Successive mutations in a minibinder for archaeal MntR

The target is the MntR protein from Archaea: MTTQNREDYLINILRLTEGENATRTTELASYMNIAPASVTEMLKILSSEGLVEYEKYHGVKLTEEGLDYARVIRKKHHVLENFLINFLNVDKTTAHNEACRLEHALSEESAIKMCQMLGIQVDSDCQSCSTPCNAVLSEGIRITASLSDLNPGEHGVISHLKNNDSKVIKKLMMMGFIPGRKLTMDPDPYSNNVTIVDLGESVVALPADLASSVFIDTSE

The starting minibinder is: SEARRERINEIEEFANALLRSLGSGDTRLFIFEDDDSVAVKVEYSPESRSGSSLSNIVIAAEIIIEKLNNDDDEDLEELKEELESLLRYEESSN

This is the structural model for those sequences.
């Protein structure tokens, strides 16, 4: 049994049950377009691994461990799908199919970093996520500030972007606001209405509402 | 709107043409539109040392943002005059 095959079952059980209900073997088989005998064989294996609770005639549901695992895979899927649709303009059907293939290869660490870069909620259970999008970058002393709150002359490293509108995130990235990049606030601002930021080989002037979407790690 | 985009493009082209005419051709200004506001990026080569000073170009970027955010059509020619005056100004050799 491959990792991809196991993960496909877990994520599709999650989709049918939302983690609380049971689904019938025949419903799962139809949903995945797989022979019912194959589904039954796999469910026995997953049950023996502690990832599902499977009883003949009572259906299948995820265990607590299976649910946690399935949620990670679903997060990878939605992060990849969002990127393909919103940044690469891939149509929804193609993006879904490609995300289904890519989700099994993407590491959890990379998925978290992609989620942070996208700056939006990509999954319905992001509020319940045990590893918030910025958790990996903020281990240790958590010193992140909005760019709009930095004083003249202060500097730091861009930690993440946060905005509910992916078009805003895309524009900020195109201006050069990319996680990991160093920046310095202009030490002698000409106007109070405009934030001036030096990114090295460019300087960006932007309004405060855009600046509030950029978060800076000043501990370095 | 198409009219707002055309005004932005006109100012961007004017500012960059002016920078080229002043020997600052390695410096380029980009105007980004976001809803009813704009942001301005100035890209430059650290090796470029001719033409307008970077601080004047940054001040020009601030002026562009303030004028375009007010969305006043009558300001376009005034904005061009202000940009030309600012970018042609050279601090005396002090």
């Amino acid at each position: 049994m491959t990792t991809q095959n196991r993960e496909d079952y877990l994520i599709n059980i999650l989709r049918l049950t939302e983690g609380e209900n049971a689904t019938r073997t025949t419903e799962l088989a139809s949903y995945m377009n797989i022979a019912p005998a194959s589904v039954t064989e796999m469910l026995k294996i997953l049950s023996s691994e502690g990832l599902v609770e499977y009883e003949k005639y009572h259906g299948v549901k995820l265990t607590e461990e299976g649910l946690d695992y399935a949620r990670v895979i679903r997060k990878k899927h939605h992060v990849l799908e969002n990127f393909l649709i919103n940044f690469l303009n891939v149509d929804k059907t193609t993006a879904h199919n490609e995300a289904c293939r890519l989700e099994h290869a993407l590491s959890e660490e990379s998925a978290i970093k992609m989620c942070q870069m996208l700056g939006i909620q990509v999954d319905s259970d992001c509020q319940s996520c045990s590893t918030p999008c910025n958790a990996v970058l903020s281990e240790g002393i958590r010193i992140t500030a909005s760019l709009s709150d930095l004083n003249p002359g202060e500097h730091g490293v861009i930690s993440h972007l946060k905005n509910n509108d992916s078009k805003v995130i895309k524009k900020l990235m195109m201006m050069g606001f990319i996680p990991g990049r160093k920046l310095t606030m202009d030490p002698d601002p000409y106007s109070n209405n405009v934030t001036i930021v030096d990114l090295g080989e460019s300087v960006v002037a932007l309004p405060a509402d855009l600046a509030s979407s950029v978060f800076i790690d000043t501990s370095e | 709107s198409e009219a707002r985009r055309e005004r932005i493009n006109e100012i961007e082209e004017f500012a960059n043409a002016l920078l080229r005419s002043l020997g600052s051709g390695d410096t380029r200004l980009f105007i980004f539109e976001d809803d009813d506001s704009v942001a301005v990026k100035v890209e430059y080569s650290p090796e470029s040392r001719s033409g307008s000073s970077l601080s004047n170009i940054v001040i020009a970027a601030e002026i562009i943002i303030e004028k375009l955010n007010n969305d006043d059509d009558e300001d376009l020619e005034e904005l061009k005059e202000e940009l030309e005056s600012l970018l042609r100004y050279e601090e005396s050799s002090n």

All structures and binding effects described here are predicted by computation, and none is measured in a laboratory.

1. The first round introduces p.Ser92Arg in the binder's third helix, where the serine makes no lasting contact with the target. The variant ranks about the same, and the starting sequence remains the working design. Arginine finds no partner either, which probably explains the indifference, although binder Glu62 loses a hydrogen bond to the backbone of target Ser191.

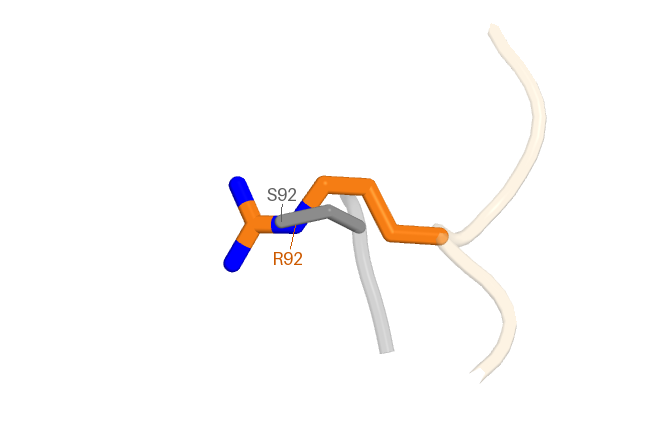
The site of p.Ser92Arg, with the old side chain gray and the new one orange; target residues, blue in the close-ups, are too distant to appear here. In every panel, a dashed line is a polar contact in that particular model; the text goes by what most predictions agree on, which may be fewer bonds.

2. The mutation p.Val38Ile enlarges a residue of the binder's second strand that only grazes target Pro207. It ranks better and enters the working design. Isoleucine touches the proline just as lightly, but binder Tyr44 gains contact with target Val203. A subtle reseating of the strand is possible; the local contacts do not explain the gain.

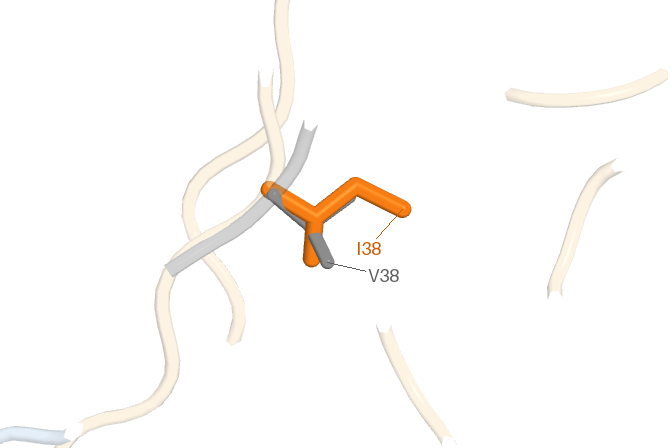
The site of p.Val38Ile, with no target residue near enough to draw.

3. This round combines p.Phe32Glu, p.Arg88His and p.Tyr89Trp. Phe32, on the first strand, lies against target Lys171, Met174 and Met175. In the third helix, Arg88 rests on target Tyr190, while Tyr89 contacts target Asp186, Ile196, Asp198 and Val203 and hydrogen-bonds to Asp198. The combination is computed to be strongly unfavorable. The binder can no longer be placed reliably. A charge beside the methionines is plausibly costly, but the three effects cannot be separated.

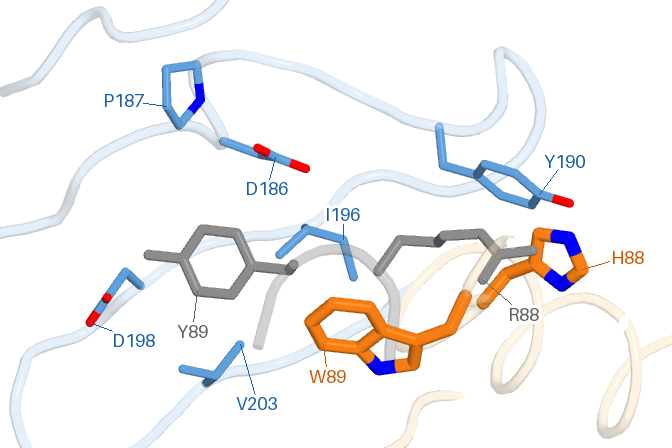
p.Tyr89Trp and p.Arg88His, superimposed on the earlier pose, near target Asp186, Tyr190, Ile196, Asp198 and Val203.

4. Next come p.Val42Met, p.Arg49Ser and p.Glu81Arg. Val42 pairs its backbone with target Val203, and Glu81 brushes target Asn193 and Val194. The loop residue Arg49 forms a salt bridge with target Asp198 and a hydrogen bond to the Gly200 backbone. The variant ranks far worse. Met42 keeps the pairing, but neither Ser49 nor Arg81 holds a contact. Losing the salt bridge may contribute, since serine is short and uncharged.

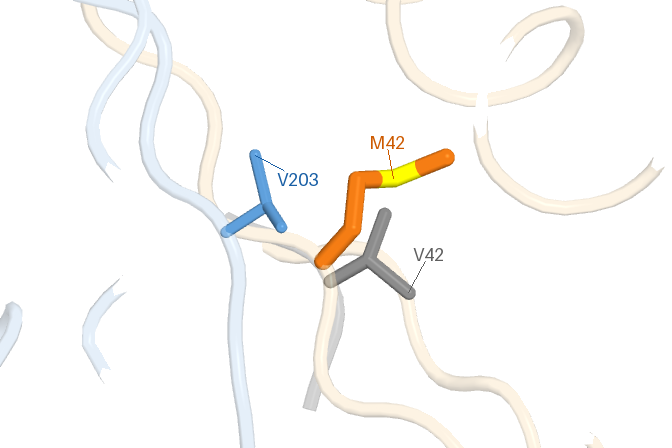
p.Val42Met beside target Val203.

5. Three neighbors on the second strand change through p.Ile38Tyr, p.Ala39Arg and p.Val40Ile. Ile38 skims target Pro207, Ala39 sits against target Met175 and Leu206, and Val40 pairs its backbone with target Ala205. Together they rank much worse. No dependable pose emerges. A long, charged arginine probably fits poorly in alanine's nonpolar site, though the other two enlargements may also interfere.

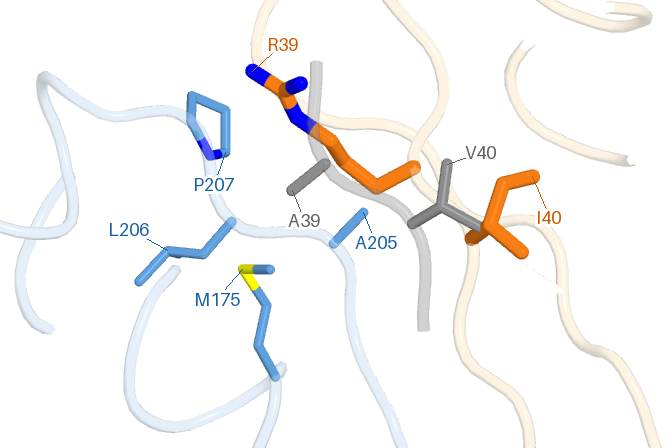
p.Ala39Arg and p.Val40Ile with target Met175, Ala205, Leu206 and Pro207.

6. Here p.Tyr89Trp is tested alone, replacing the tyrosine that lies across target Ile196 and Val203 and hydrogen-bonds to Asp198. It is computed to be unfavorable. Tryptophan covers the same residues but loses the hydrogen bond, suggesting that the hydroxyl matters more than ring size. This setback is smaller than that of round 3, so the other mutations there probably added harm.

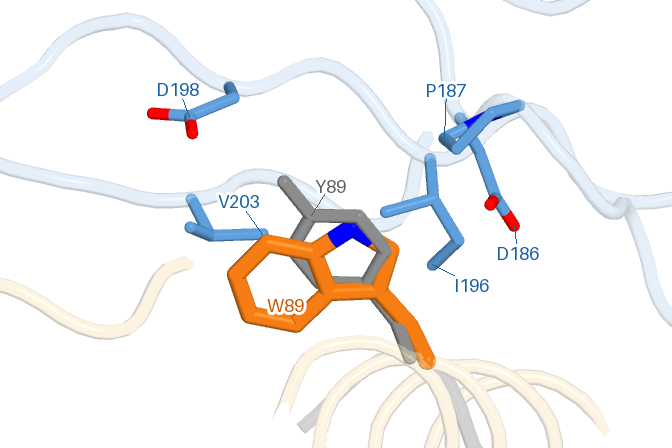
p.Tyr89Trp among target Asp186, Pro187, Ile196, Asp198 and Val203.

7. The mutations are p.Val42Leu, p.Tyr44Arg and p.Glu78Leu. Val42 and Tyr44 pair their backbones with target Val203 and Glu201, respectively. Tyr44 also leans on target Ser202 and Val203, and Glu78, in the third helix, lightly meets target Pro207. The set ranks worse. Both backbone pairings survive, but Arg44 lacks the ring's packing and Leu78 loses touch with the target. The missing aromatic surface is one likely cause.

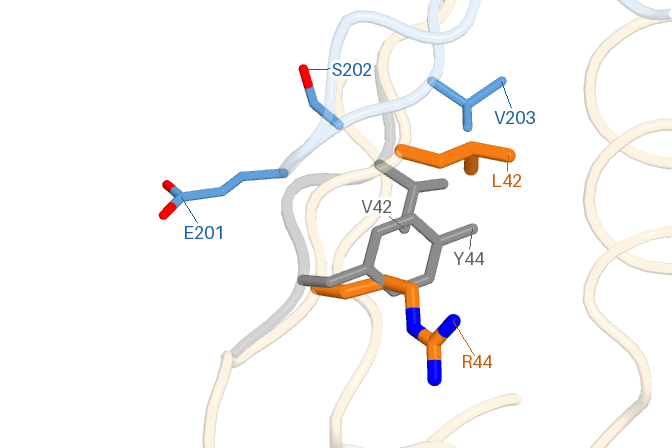
p.Tyr44Arg and p.Val42Leu alongside target Glu201, Ser202 and Val203.

8. With p.Glu90Arg, the charge is reversed at a third-helix position that just reaches target Val203. The computed effect is unfavorable. Arginine makes the same marginal contact, so the interface offers no clear explanation.

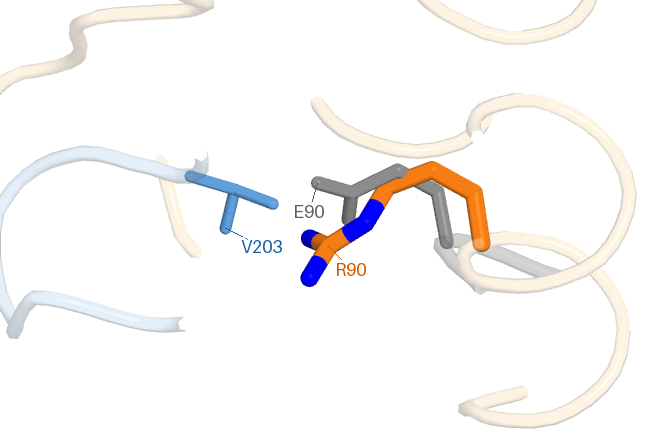
p.Glu90Arg near target Val203.

9. This round joins p.Phe32Leu, p.Glu82Leu and p.Tyr89Phe. Phe32 covers target Lys171, Met174 and Met175, Glu82 lies against target Val194 and Ala205, and Tyr89 bonds to target Asp198 while covering its neighbors. The result ranks far below the working design. Leu32 retains only Met175, and Leu82 and Phe89 make no persistent contact, although binder Lys41 gains a hydrogen bond to the target Met174 backbone. Weakening both aromatic sites together probably outweighs that addition.

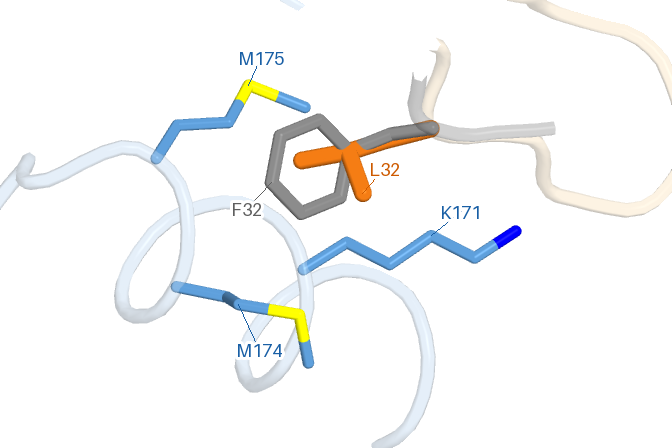
p.Phe32Leu facing target Lys171, Met174 and Met175.

10. The single mutation p.Phe32Tyr adds a hydroxyl to the ring lying on target Lys171, Met174 and Met175. It is computed to be highly unfavorable. The model yields no trustworthy placement of the binder. Because nothing else changes, position 32 is clearly sensitive, perhaps because this largely nonpolar site has neither room nor a partner for a hydroxyl.

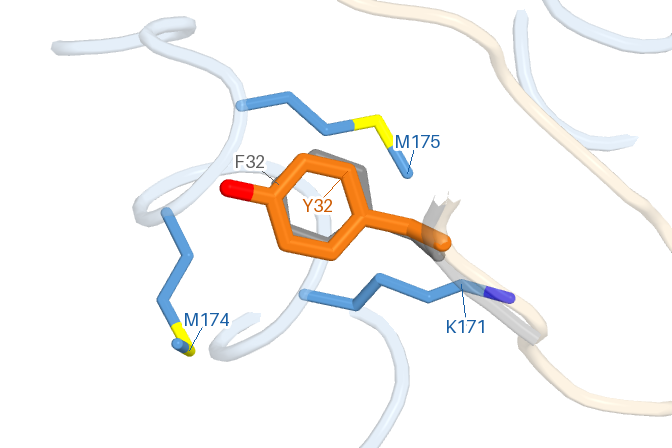
p.Phe32Tyr, superimposed on the earlier pose, with target Lys171, Met174 and Met175.

11. The next set is p.Tyr44Phe, p.Ser52Ala and p.Glu82Ala. Tyr44 pairs with target Glu201 and contacts Ser202 and Val203, Ser52 in the second helix has no regular target partner, and Glu82 rests on target Val194 and Ala205. The variant ranks better, and all three mutations join the working design. Phe44 keeps the earlier contacts and adds packing against Glu201, while Ala82 only grazes its neighbors and Ala52 stays clear. Binder Ser37 now meets target Pro207, Glu81 settles against target Asn193, and Lys41 hydrogen-bonds to the target Met174 backbone. Removing a charge from a nonpolar patch may help, but no single mutation can be credited.

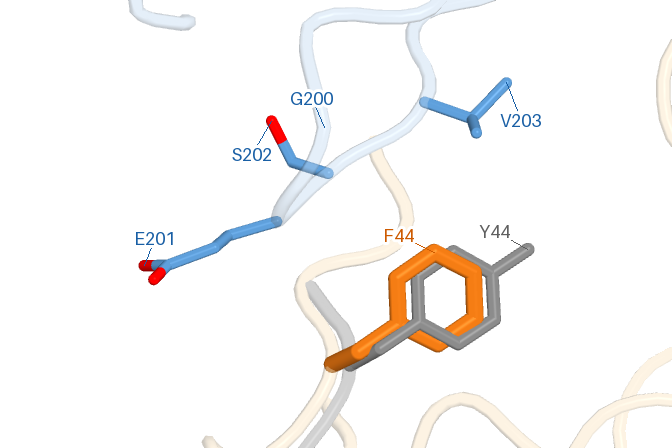
p.Tyr44Phe with target Gly200, Glu201, Ser202 and Val203.

12. The round brings together p.Phe32Lys, p.Glu43Ile and p.Arg49Lys. Phe32 now lies on target Met174 and Met175, Glu43 brushes target Glu201 and Ser202, and Arg49 holds target Asp198 and Gly200. The ranking is much worse. Lys49 and Ile43 preserve their predecessors' contacts, whereas Lys32 trades Met174 for the like-charged target Lys171. Binder Ser37 gains a hydrogen bond to Lys171, but Glu33 loses one, and Ala39 and Lys41 also lose contacts. Suspicion falls mainly on the removal of the ring.

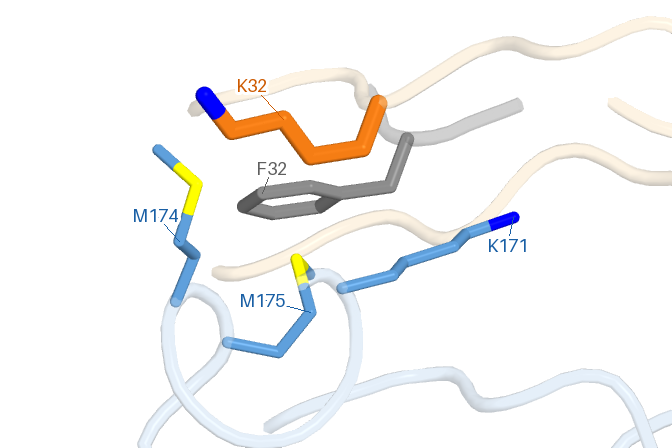
p.Phe32Lys beside target Lys171, Met174 and Met175.

13. The mutations here are p.Lys41Gly, p.Glu43Asp and p.Ser85Asp. Lys41, on the second strand, stretches over target Met175, Ser202 and Val204 and hydrogen-bonds to the backbones of Met174 and Met175. Glu43 skims target Glu201 and Ser202, and Ser85 contacts target Val194 and Ile196. Computation finds the trio strongly unfavorable. Gly41 keeps only faint contacts, and Asp43 stays peripheral. Asp85 adds target Tyr190 and a hydrogen bond to Ser191, while binder Glu81 loses its own bond to that serine. Losing lysine's long chain and amine is a likely cost.

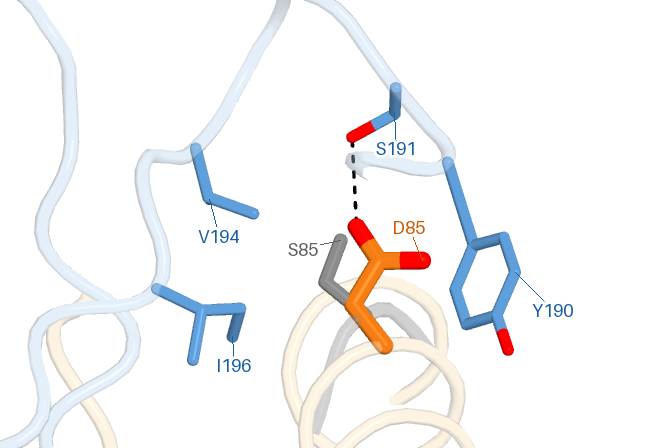
p.Ser85Asp among target Tyr190, Ser191, Val194 and Ile196.

14. This round applies p.Arg20Glu, p.Ala82Thr and p.Asn94Gln. Only Ala82 reaches the target, lightly, at Val194 and Ala205. The effect is computed to be roughly neutral, and the working design stays unchanged. Glu20 and Gln94 remain out of contact. Thr82 sits against Ala205, but binder Ser85 and Leu86 lose target Ile196 and Val203, respectively, so gain and loss may cancel.

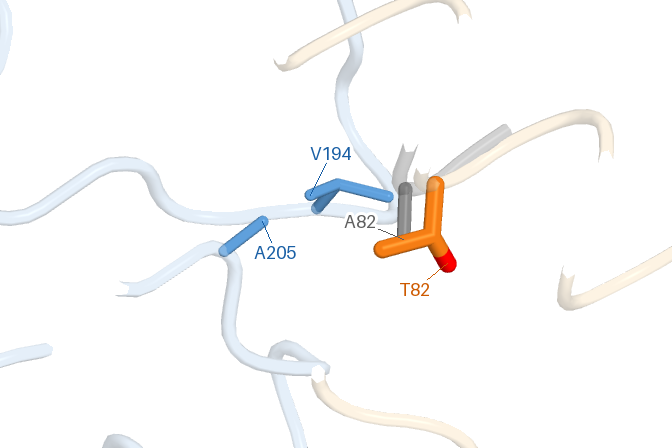
p.Ala82Thr next to target Val194 and Ala205.

15. The substitutions are p.Ile38Lys, p.Ala39Glu and p.Arg49Tyr. Ile38 grazes target Ala205 and Pro207, Ala39 nestles against target Met175, Leu206 and Pro207, and Arg49 bridges to target Asp198. This variant ranks far worse. Its position on the target becomes uncertain. As in round 5, a larger, charged residue at position 39 plausibly clashes with nonpolar surroundings, although tyrosine also cannot form a salt bridge.

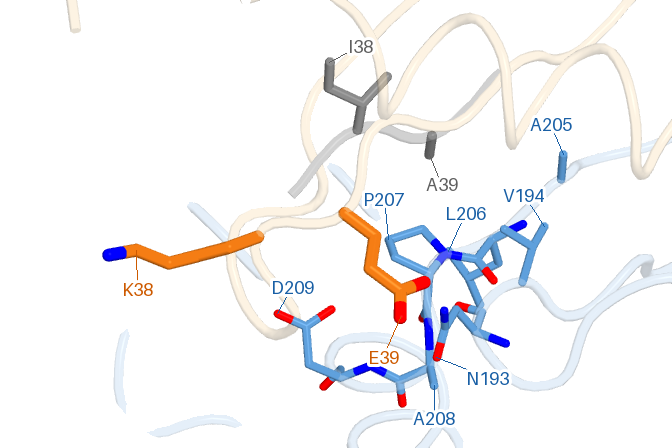
p.Ala39Glu and p.Ile38Lys, superimposed on the earlier pose, near target Ala205, Leu206, Pro207 and Asp209.

16. The mutations p.Arg49Met, p.Ala82Phe and p.Glu84Leu replace the arginine bonded to target Asp198 and Gly200, the alanine near target Val194 and Ala205, and a glutamate resting on target Tyr190. They are computed to be unfavorable. Phe82 spreads over Val194, Ala205, Leu206 and Pro207, and Leu84 keeps Tyr190, but Met49 merely brushes Gly200. Binder Glu33, Ser37 and Lys41 also lose contacts. The added nonpolar surface apparently fails to offset these losses.

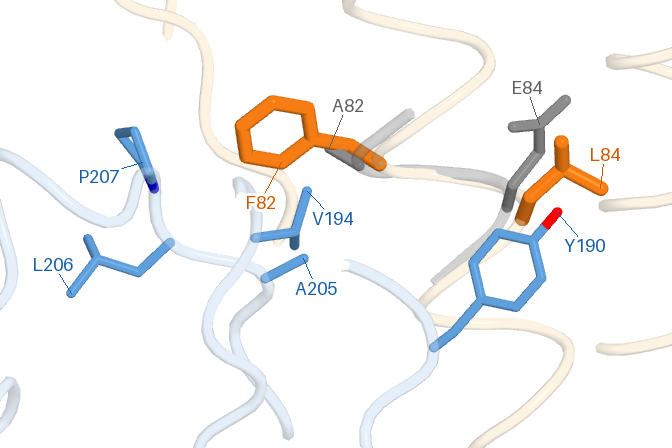
p.Ala82Phe and p.Glu84Leu with target Tyr190, Val194, Ala205, Leu206 and Pro207.

The best design overall comes from round 11 and carries p.Val38Ile, p.Tyr44Phe, p.Ser52Ala and p.Glu82Ala. It ranks better than the start and has a confidently predicted interface. Its third helix covers the target patch around Tyr190, Val194 and Ile196, which the second helix occupies in the starting model.

Its sequence is: SEARRERINEIEEFANALLRSLGSGDTRLFIFEDDDSIAVKVEFSPESRSGASLSNIVIAAEIIIEKLNNDDDEDLEELKEALESLLRYEESSN

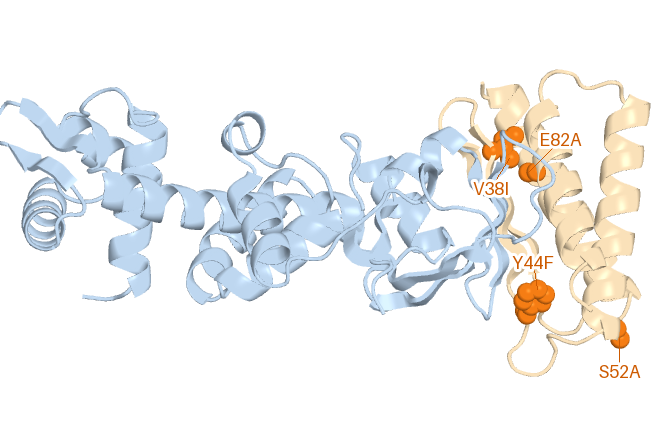
The final complex, with the target pale blue, the binder pale orange and the side chains that differ from the start as orange spheres.

The predictions favor a binder that pairs the backbones of residues 40, 42 and 44 with target Ala205, Val203 and Glu201. Around this pairing, they favor phenylalanine at 32 against the target methionines, and a tyrosine at 89 that can hydrogen-bond to target Asp198; single mutations support both preferences. Combined mutations suggest, less firmly, a small nonpolar residue at 39, lysine at 41 reaching the backbone of target Met174 and Met175, an aromatic ring at 44, arginine at 49 opposite target Asp198, and a small uncharged residue at 82. Isoleucine is preferred to valine at 38, for unclear reasons. The changes to avoid, by these predictions, are a hydroxyl or charge at 32, charged bulk at 39, arginine at 90, and trading the polar bonds of residues 41, 49 or 89 for contacts elsewhere.